Side-chain changes in a minibinder against a bacterial polyhydroxyalkanoic acid system protein

The target was a polyhydroxyalkanoic acid system protein from bacteria.

Target sequence: MADIQLKRTHAFAREEAKRRIEPSVNKTAESFGLTFQWDGDVCNFEGPARGYIAVKDNTVEMAVNLGFAASLLKSTIERTIREEIDQALG

Starting binder sequence: SKLTKEEIYEILKRRVLKEMYEKLKALGLAGGVHPPSPEDFTVEQVEEVLERLLREVRESGSEEARERARAFMAILKEESEKFDRRFREALAAQ

Computed backbone of the complex, before any changes:
Amino acid sequence: MADIQLKRTHAFAREEAKRRIEPSVNKTAESFGLTFQWDGDVCNFEGPARGYIAVKDNTVEMAVNLGFAASLLKSTIERTIREEIDQALG
Amino acid sequence: SKLTKEEIYEILKRRVLKEMYEKLKALGLAGGVHPPSPEDFTVEQVEEVLERLLREVRESGSEEARERARAFMAILKEESEKFDRRFREALAAQ
Repeated sequence: MADIQLKRTHAFAREEAKRRIEPSVNKTAESFGLTFQWDGDVCNFEGPARGYIAVKDNTVEMAVNLGFAASLLKSTIERTIREEIDQALG
Repeated sequence: SKLTKEEIYEILKRRVLKEMYEKLKALGLAGGVHPPSPEDFTVEQVEEVLERLLREVRESGSEEARERARAFMAILKEESEKFDRRFREALAAQ
């Protein structure tokens, strides 16, 4: 359904997981020119890519839809996202 | 005689890649990749450009690196929108 779907487990309290994730999400979105808004523990974004990232009790979940040109680069984009999430959750 | 949907897709994909190369080169972002002509720009070469830009953002954190990454992403958005329009128009013309 979504072009990229990612679910990464974590062992933090949800608030701590958000504290770790939110700065990375914000900086990445700004670097890619995405419009983004946090609604509680969910960040919705749009622009060159569209989707959300949700911080839950035991997981971080993300779904991304890519336009045609970005879809050609899906594996590189997905790997970069995974590395950012992994680094934030340590 | 008539082009299949798959043939139209491949023609437009090549056009997207060519236009991406031209835009990247015009912005000085195509350094390090050298297709024999713009028509020969490949997905692998676009990936090389993206990987370099992402590495620059990660390693330097400079506003200049972020601006280059944003410019690249804007090109992806523009070319995606063009592909969608052209694909619909080409299918309607069949």

All structures and outcomes here were computed rather than measured, so they are plausible but untested predictions.

1. The first trial changed the starting binder by R to Q at position 70 and F to L at position 83, and the variant ranked far lower. Both sites lay in binder helix 3. R70 had hydrogen-bonded to the backbone of target E30 and touched target S31 and G33, while F83 had rested against target F68. The variant could not be placed reliably, and this trial alone could not assign the loss to either mutation. The starting design remained the incumbent.

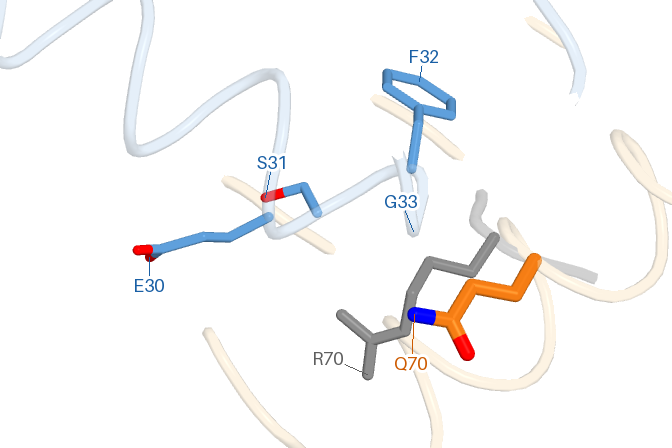
R to Q at position 70, with the old side chain in gray, the new one in orange and target E30, S31, F32 and G33 in blue. These views use one predicted model apiece and draw its polar contacts as dashes; only those that persist from model to model count as bonds in the text.

2. With R to P at position 70, the design ranked about level with the incumbent, which was kept. Proline gave up the hydrogen bonds to target E30 and S31 and lay against target S31 and F32. Binder V57 and A69 also reached target F32, so new nonpolar contact may have offset the lost polar bonds.

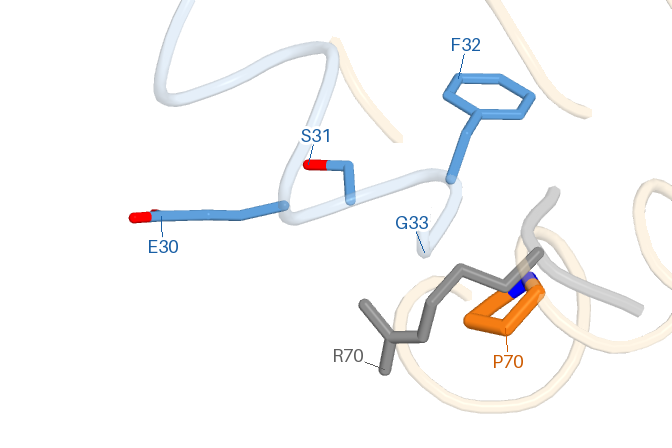
R to P at position 70, beside target E30, S31, F32 and G33.

3. Pairing Y to W at position 9, in helix 1, with F to I at position 83 gave a variant predicted to bind far more weakly. Both new side chains still touched target F68, and binder V16 gained contact with target A69. These contacts did not explain the drop, and neither mutation was tested alone.

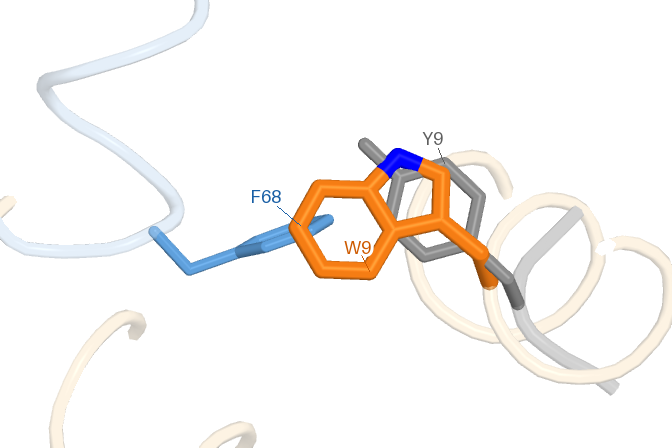
Y to W at position 9, next to target F68.

4. Two helix 2 mutations, V to L at position 43 and L to K at position 50, were together far inferior by the score. Binder V43 had touched target L72, and L50 had sat against target L73 and T76. No dependable arrangement emerged for the variant. Forcing a charged lysine against a largely nonpolar patch was a plausible cause, although the larger residue at 43 may have contributed.

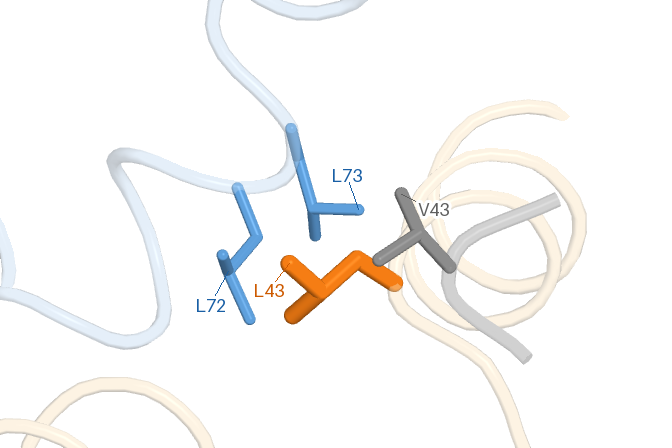
V to L at position 43, with the variant overlaid on the earlier pose near target L72 and L73.

5. R to N at position 70 left the ranking essentially unchanged and was not adopted. Asparagine replaced the arginine's contacts with a hydrogen bond to the backbone of target G33. Since proline had also been tolerated, this site appeared to need neither a positive charge nor a long side chain.

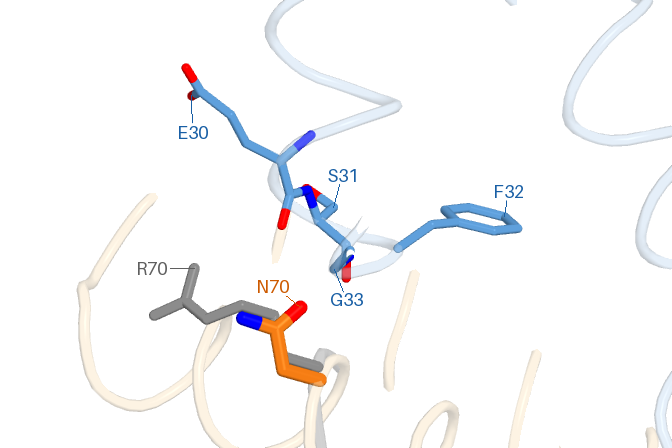
R to N at position 70, with target E30, S31, F32 and G33.

6. On its own, F to L at position 83 ranked far below the incumbent. The binder lost an aromatic ring that had met target F68, and its placement became uncertain. This mutation was therefore sufficient for a loss like that in trial 1. Leucine is also hydrophobic, so its branched shape may have been a poor substitute for a flat ring.

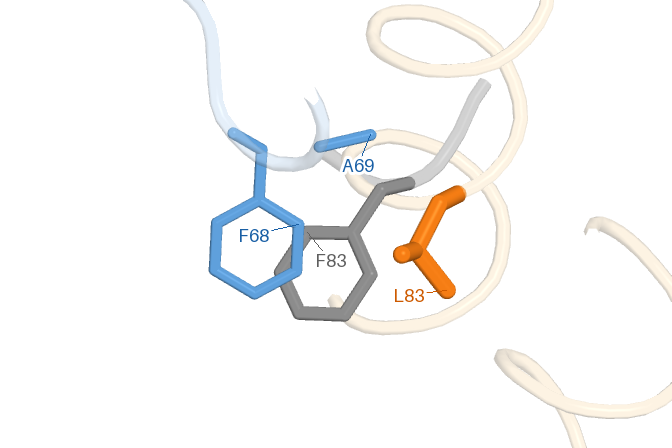
F to L at position 83, near target F68 and A69.

7. Predicted binding was much weaker after F to N at position 72, in helix 3. The phenylalanine had leaned on target L73, as had binder V46, L50 and L76, and the variant had no trustworthy bound structure. A small polar amide probably left this hydrophobic cluster poorly filled.

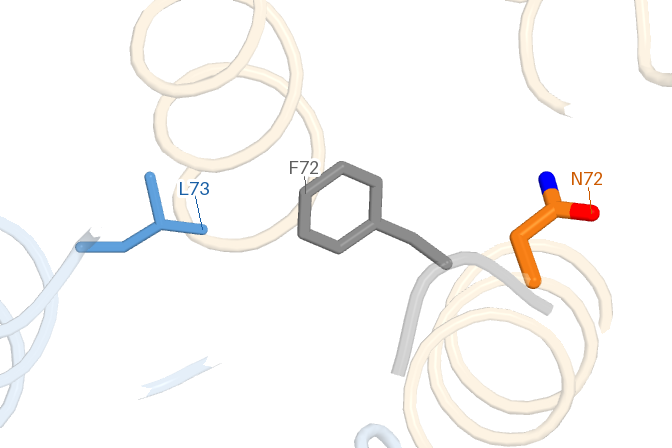
F to N at position 72, with the variant superimposed on the earlier pose beside target L73.

8. The trial of L to M at position 76, also in helix 3, ranked lower. Methionine touched target A69, A70 and L73 just as leucine had, so the contacts offered no explanation. Possibly the more flexible chain filled the same space less snugly.

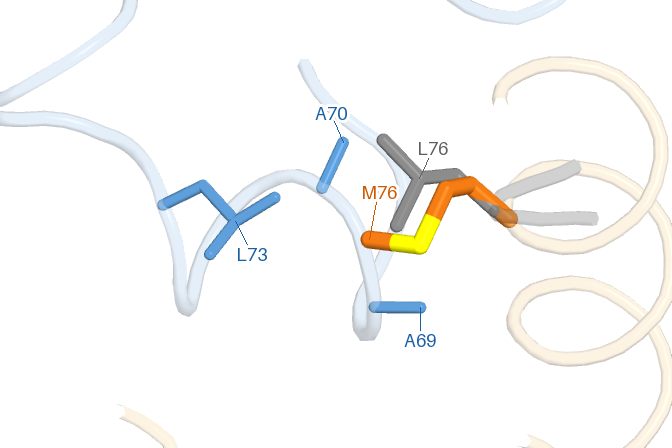
L to M at position 76, against target A69, A70 and L73.

9. Combining E to W at position 47 with E to D at position 51 made the design far inferior by the score. In binder helix 2, E47 had touched target L73 and hydrogen-bonded to target S75 and T76, while E51 had met target T76 and formed a salt bridge with target R79. The new contacts were too uncertain to read. Tryptophan cannot accept hydrogen bonds as a carboxylate does, and aspartate has less reach than glutamate, so either could have hurt.

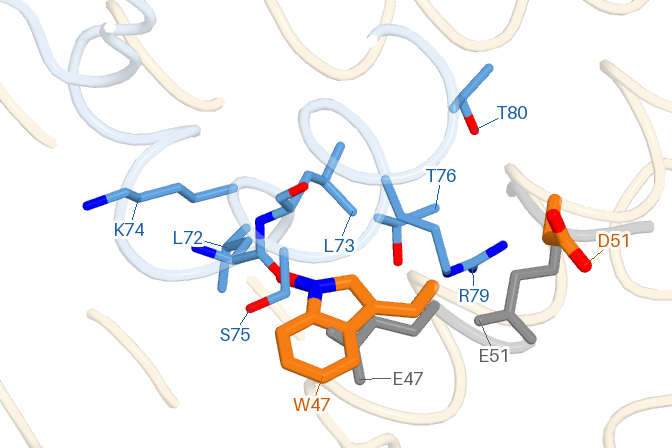
E to W at position 47 and E to D at position 51, with target residues including L73, S75, T76 and R79.

10. S to F at position 80 was predicted to bind far more weakly. This helix 3 serine had nestled against target G67 and F68, hydrogen-bonding to the backbone of target F68 and A69. The variant found no convincing fit. Phenylalanine lacks the hydroxyl and was probably too bulky for such a close approach to the target's main chain.

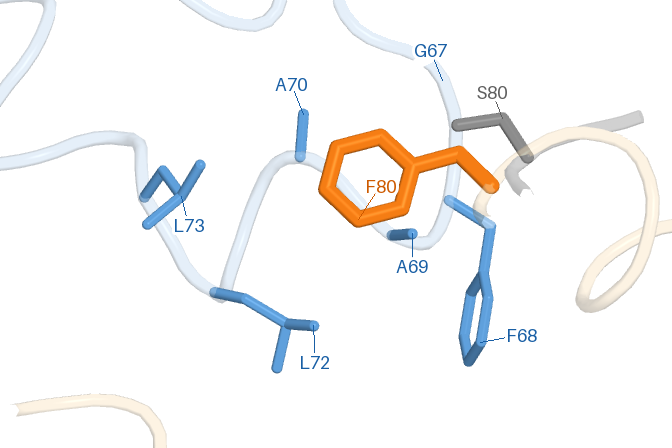
S to F at position 80, among target G67, F68, A69, A70, L72 and L73.

11. F to Q at position 83 roughly tied with the incumbent and did not replace it. Glutamine kept the contact with target F68, while binder L12, V16 and L17 gained contacts with target F68, A69 and L72, respectively. Its flat amide may have stood in for the ring better than leucine's branched tip had.

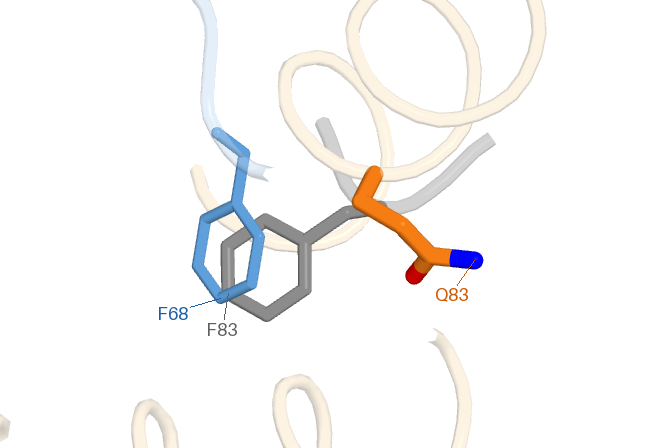
F to Q at position 83, beside target F68.

12. With F to H at position 83, the design ranked higher and became the incumbent. Histidine stayed against target F68, binder L12 joined it there, and V16 reached target A69 and L72. Binder K13 lost contact with target F68, and S80 lost its hydrogen bond to that residue's backbone. A compact, flat, partly polar ring seemed to suit the site, though glutamine had brought similar helix 1 contacts without a gain.

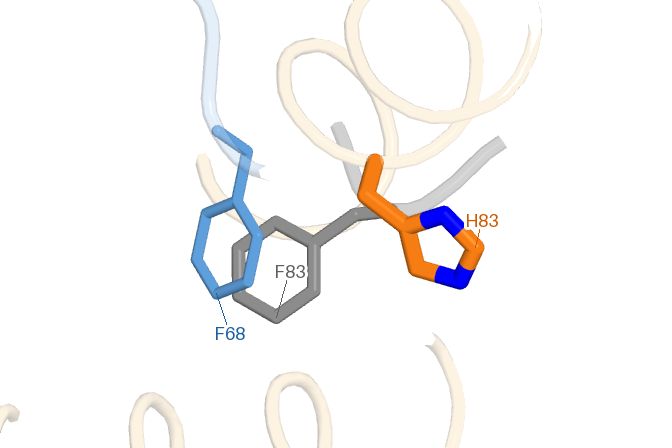
F to H at position 83, next to target F68.

13. V to Y at position 16, made on the H83 design, ranked far lower. In helix 1, valine had touched target F68, A69 and L72. Tyrosine lost the F68 contact, and the binder shifted, separating its L17 from target L72 and its L54 from target F32. New contacts formed through binder Y9 and D84, but the large ring apparently could not fit without disturbing the wider interface.

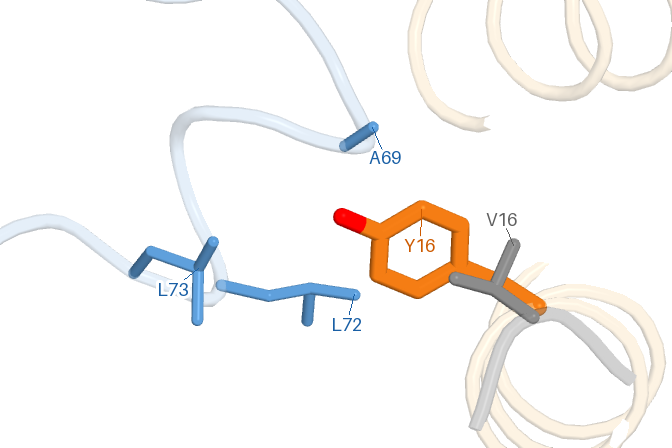
V to Y at position 16, with the old binder overlaid on the new pose near target A69, L72 and L73.

14. V to K at position 43 made no appreciable difference to the rank and was not carried forward. Valine had rested on target L72, whereas lysine only grazed target L72 and S75. Elsewhere, binder V57, R58 and M73 gained contacts and K77 lost its contact with target G47. Close packing at position 43 therefore seemed dispensable.

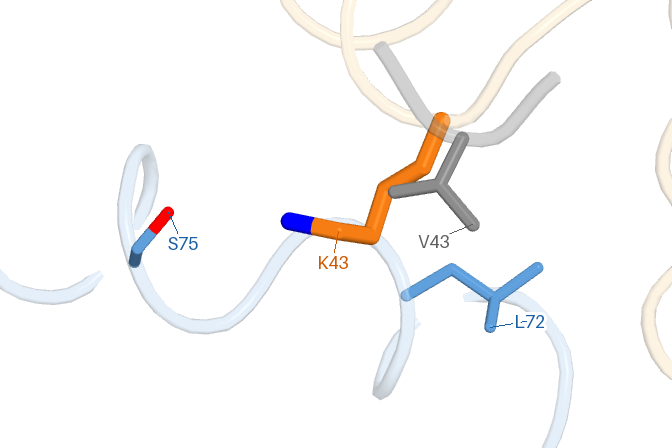
V to K at position 43, near target L72 and S75.

15. Together, V to L at position 46 and K to Q at position 77 were predicted to bind more tightly, and both joined H83 in the incumbent. Binder L46, in helix 2, still touched target L73, and Q77, in helix 3, still lay on the target loop at G47 and P48. Binder E51 lost a hydrogen bond to target T76. The contacts did not account for the gain. Leucine may have filled more space, or a neutral amide may have suited the uncharged loop, but neither was isolated.

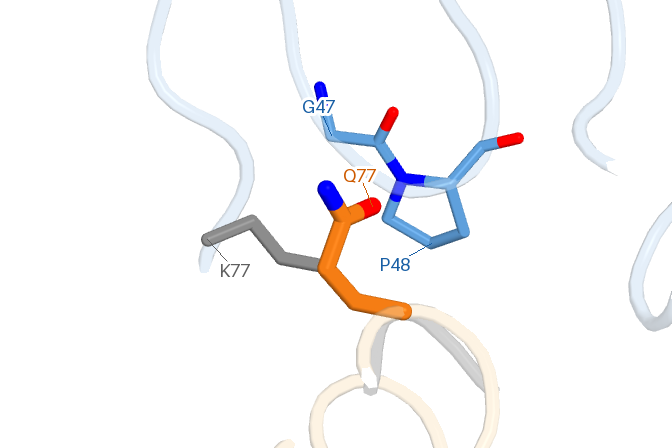
K to Q at position 77, against target G47 and P48.

16. A to L at position 69 of the binder was superior by the score and was kept. This helix 3 alanine had touched only target F32, whereas leucine covered target S31 as well. The added nonpolar surface likely outweighed the losses elsewhere, which included the hydrogen bond from binder E47 to target T76.

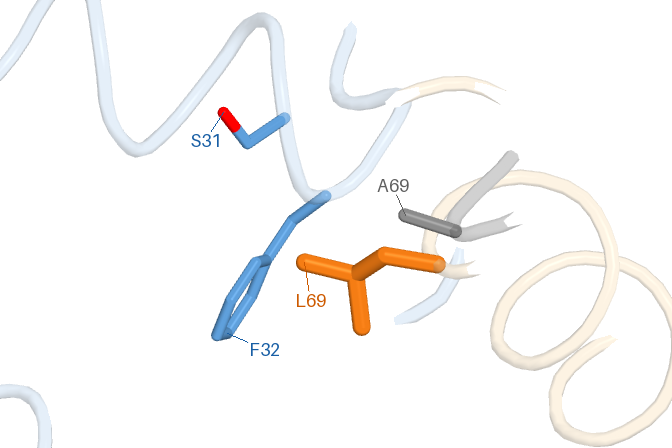
A to L at binder position 69, beside target S31 and F32.

17. E to D at position 51, combined with Q to T at position 77, ranked lower, so the incumbent stood. Aspartate preserved the salt bridge to target R79. Threonine touched target P48 but no longer G47, and binder R70 lost its contacts with target E30 and G33. Both replacements were shorter, so reduced reach was a possible cause at either site.

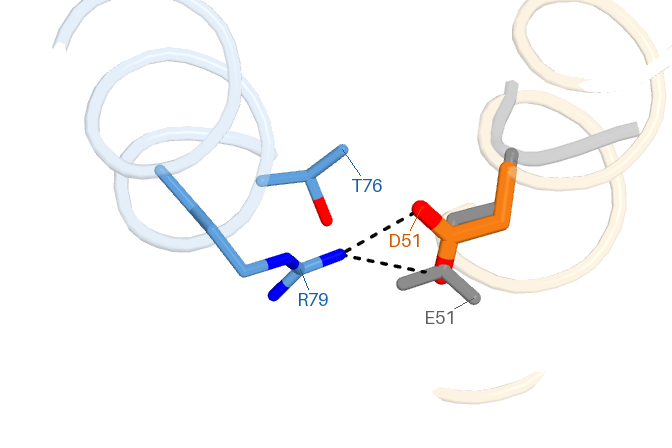
E to D at position 51, with target T76 and R79.

The best design overall came from trial 16 and ranked far higher than the start. It carried V to L at position 46, A to L at position 69, K to Q at position 77 and F to H at position 83.

Final binder sequence: SKLTKEEIYEILKRRVLKEMYEKLKALGLAGGVHPPSPEDFTVEQLEEVLERLLREVRESGSEEARERLRAFMAILQEESEKHDRRFREALAAQ

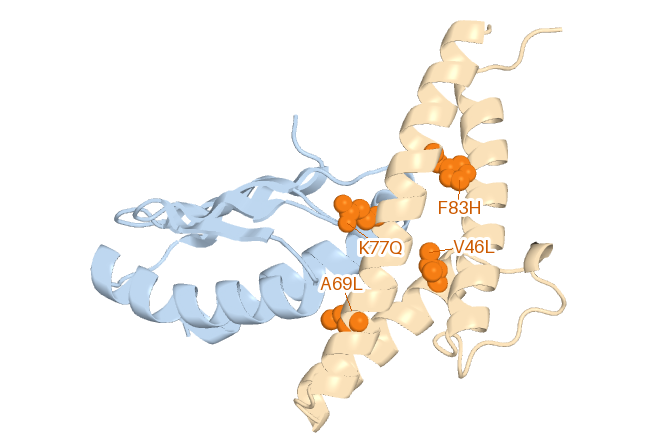
The final complex, with the target in pale blue, the binder in pale orange and the side chains that differ from the start as orange spheres.

The predictions favored a binder that covered the target's exposed hydrophobic residues with well-fitted side chains. Target L73 was met by binder L46, L50, F72 and L76, and target F32 by binder L54, L69 and M73, with leucine preferred to alanine at 69. Around target F68, shape seemed to matter more than hydrophobicity. The favored binder had a flat histidine at 83, a compact valine at 16 and a small, hydrogen-bonding serine at 80, with Y9, L12 and F87 alongside.

Among the polar positions, the best-ranked binder kept glutamate at 47, glutamate at 51 opposite target R79, and glutamine at 77 over target G47 and P48, although these sites were changed only in pairs. Binder positions 43 and 70 tolerated the single mutations tried. The predictions argued against bulky aromatics at 16 or 80, branched aliphatic residues at 83, methionine at 76, a small polar residue at 72 and, less certainly, a charge at 50.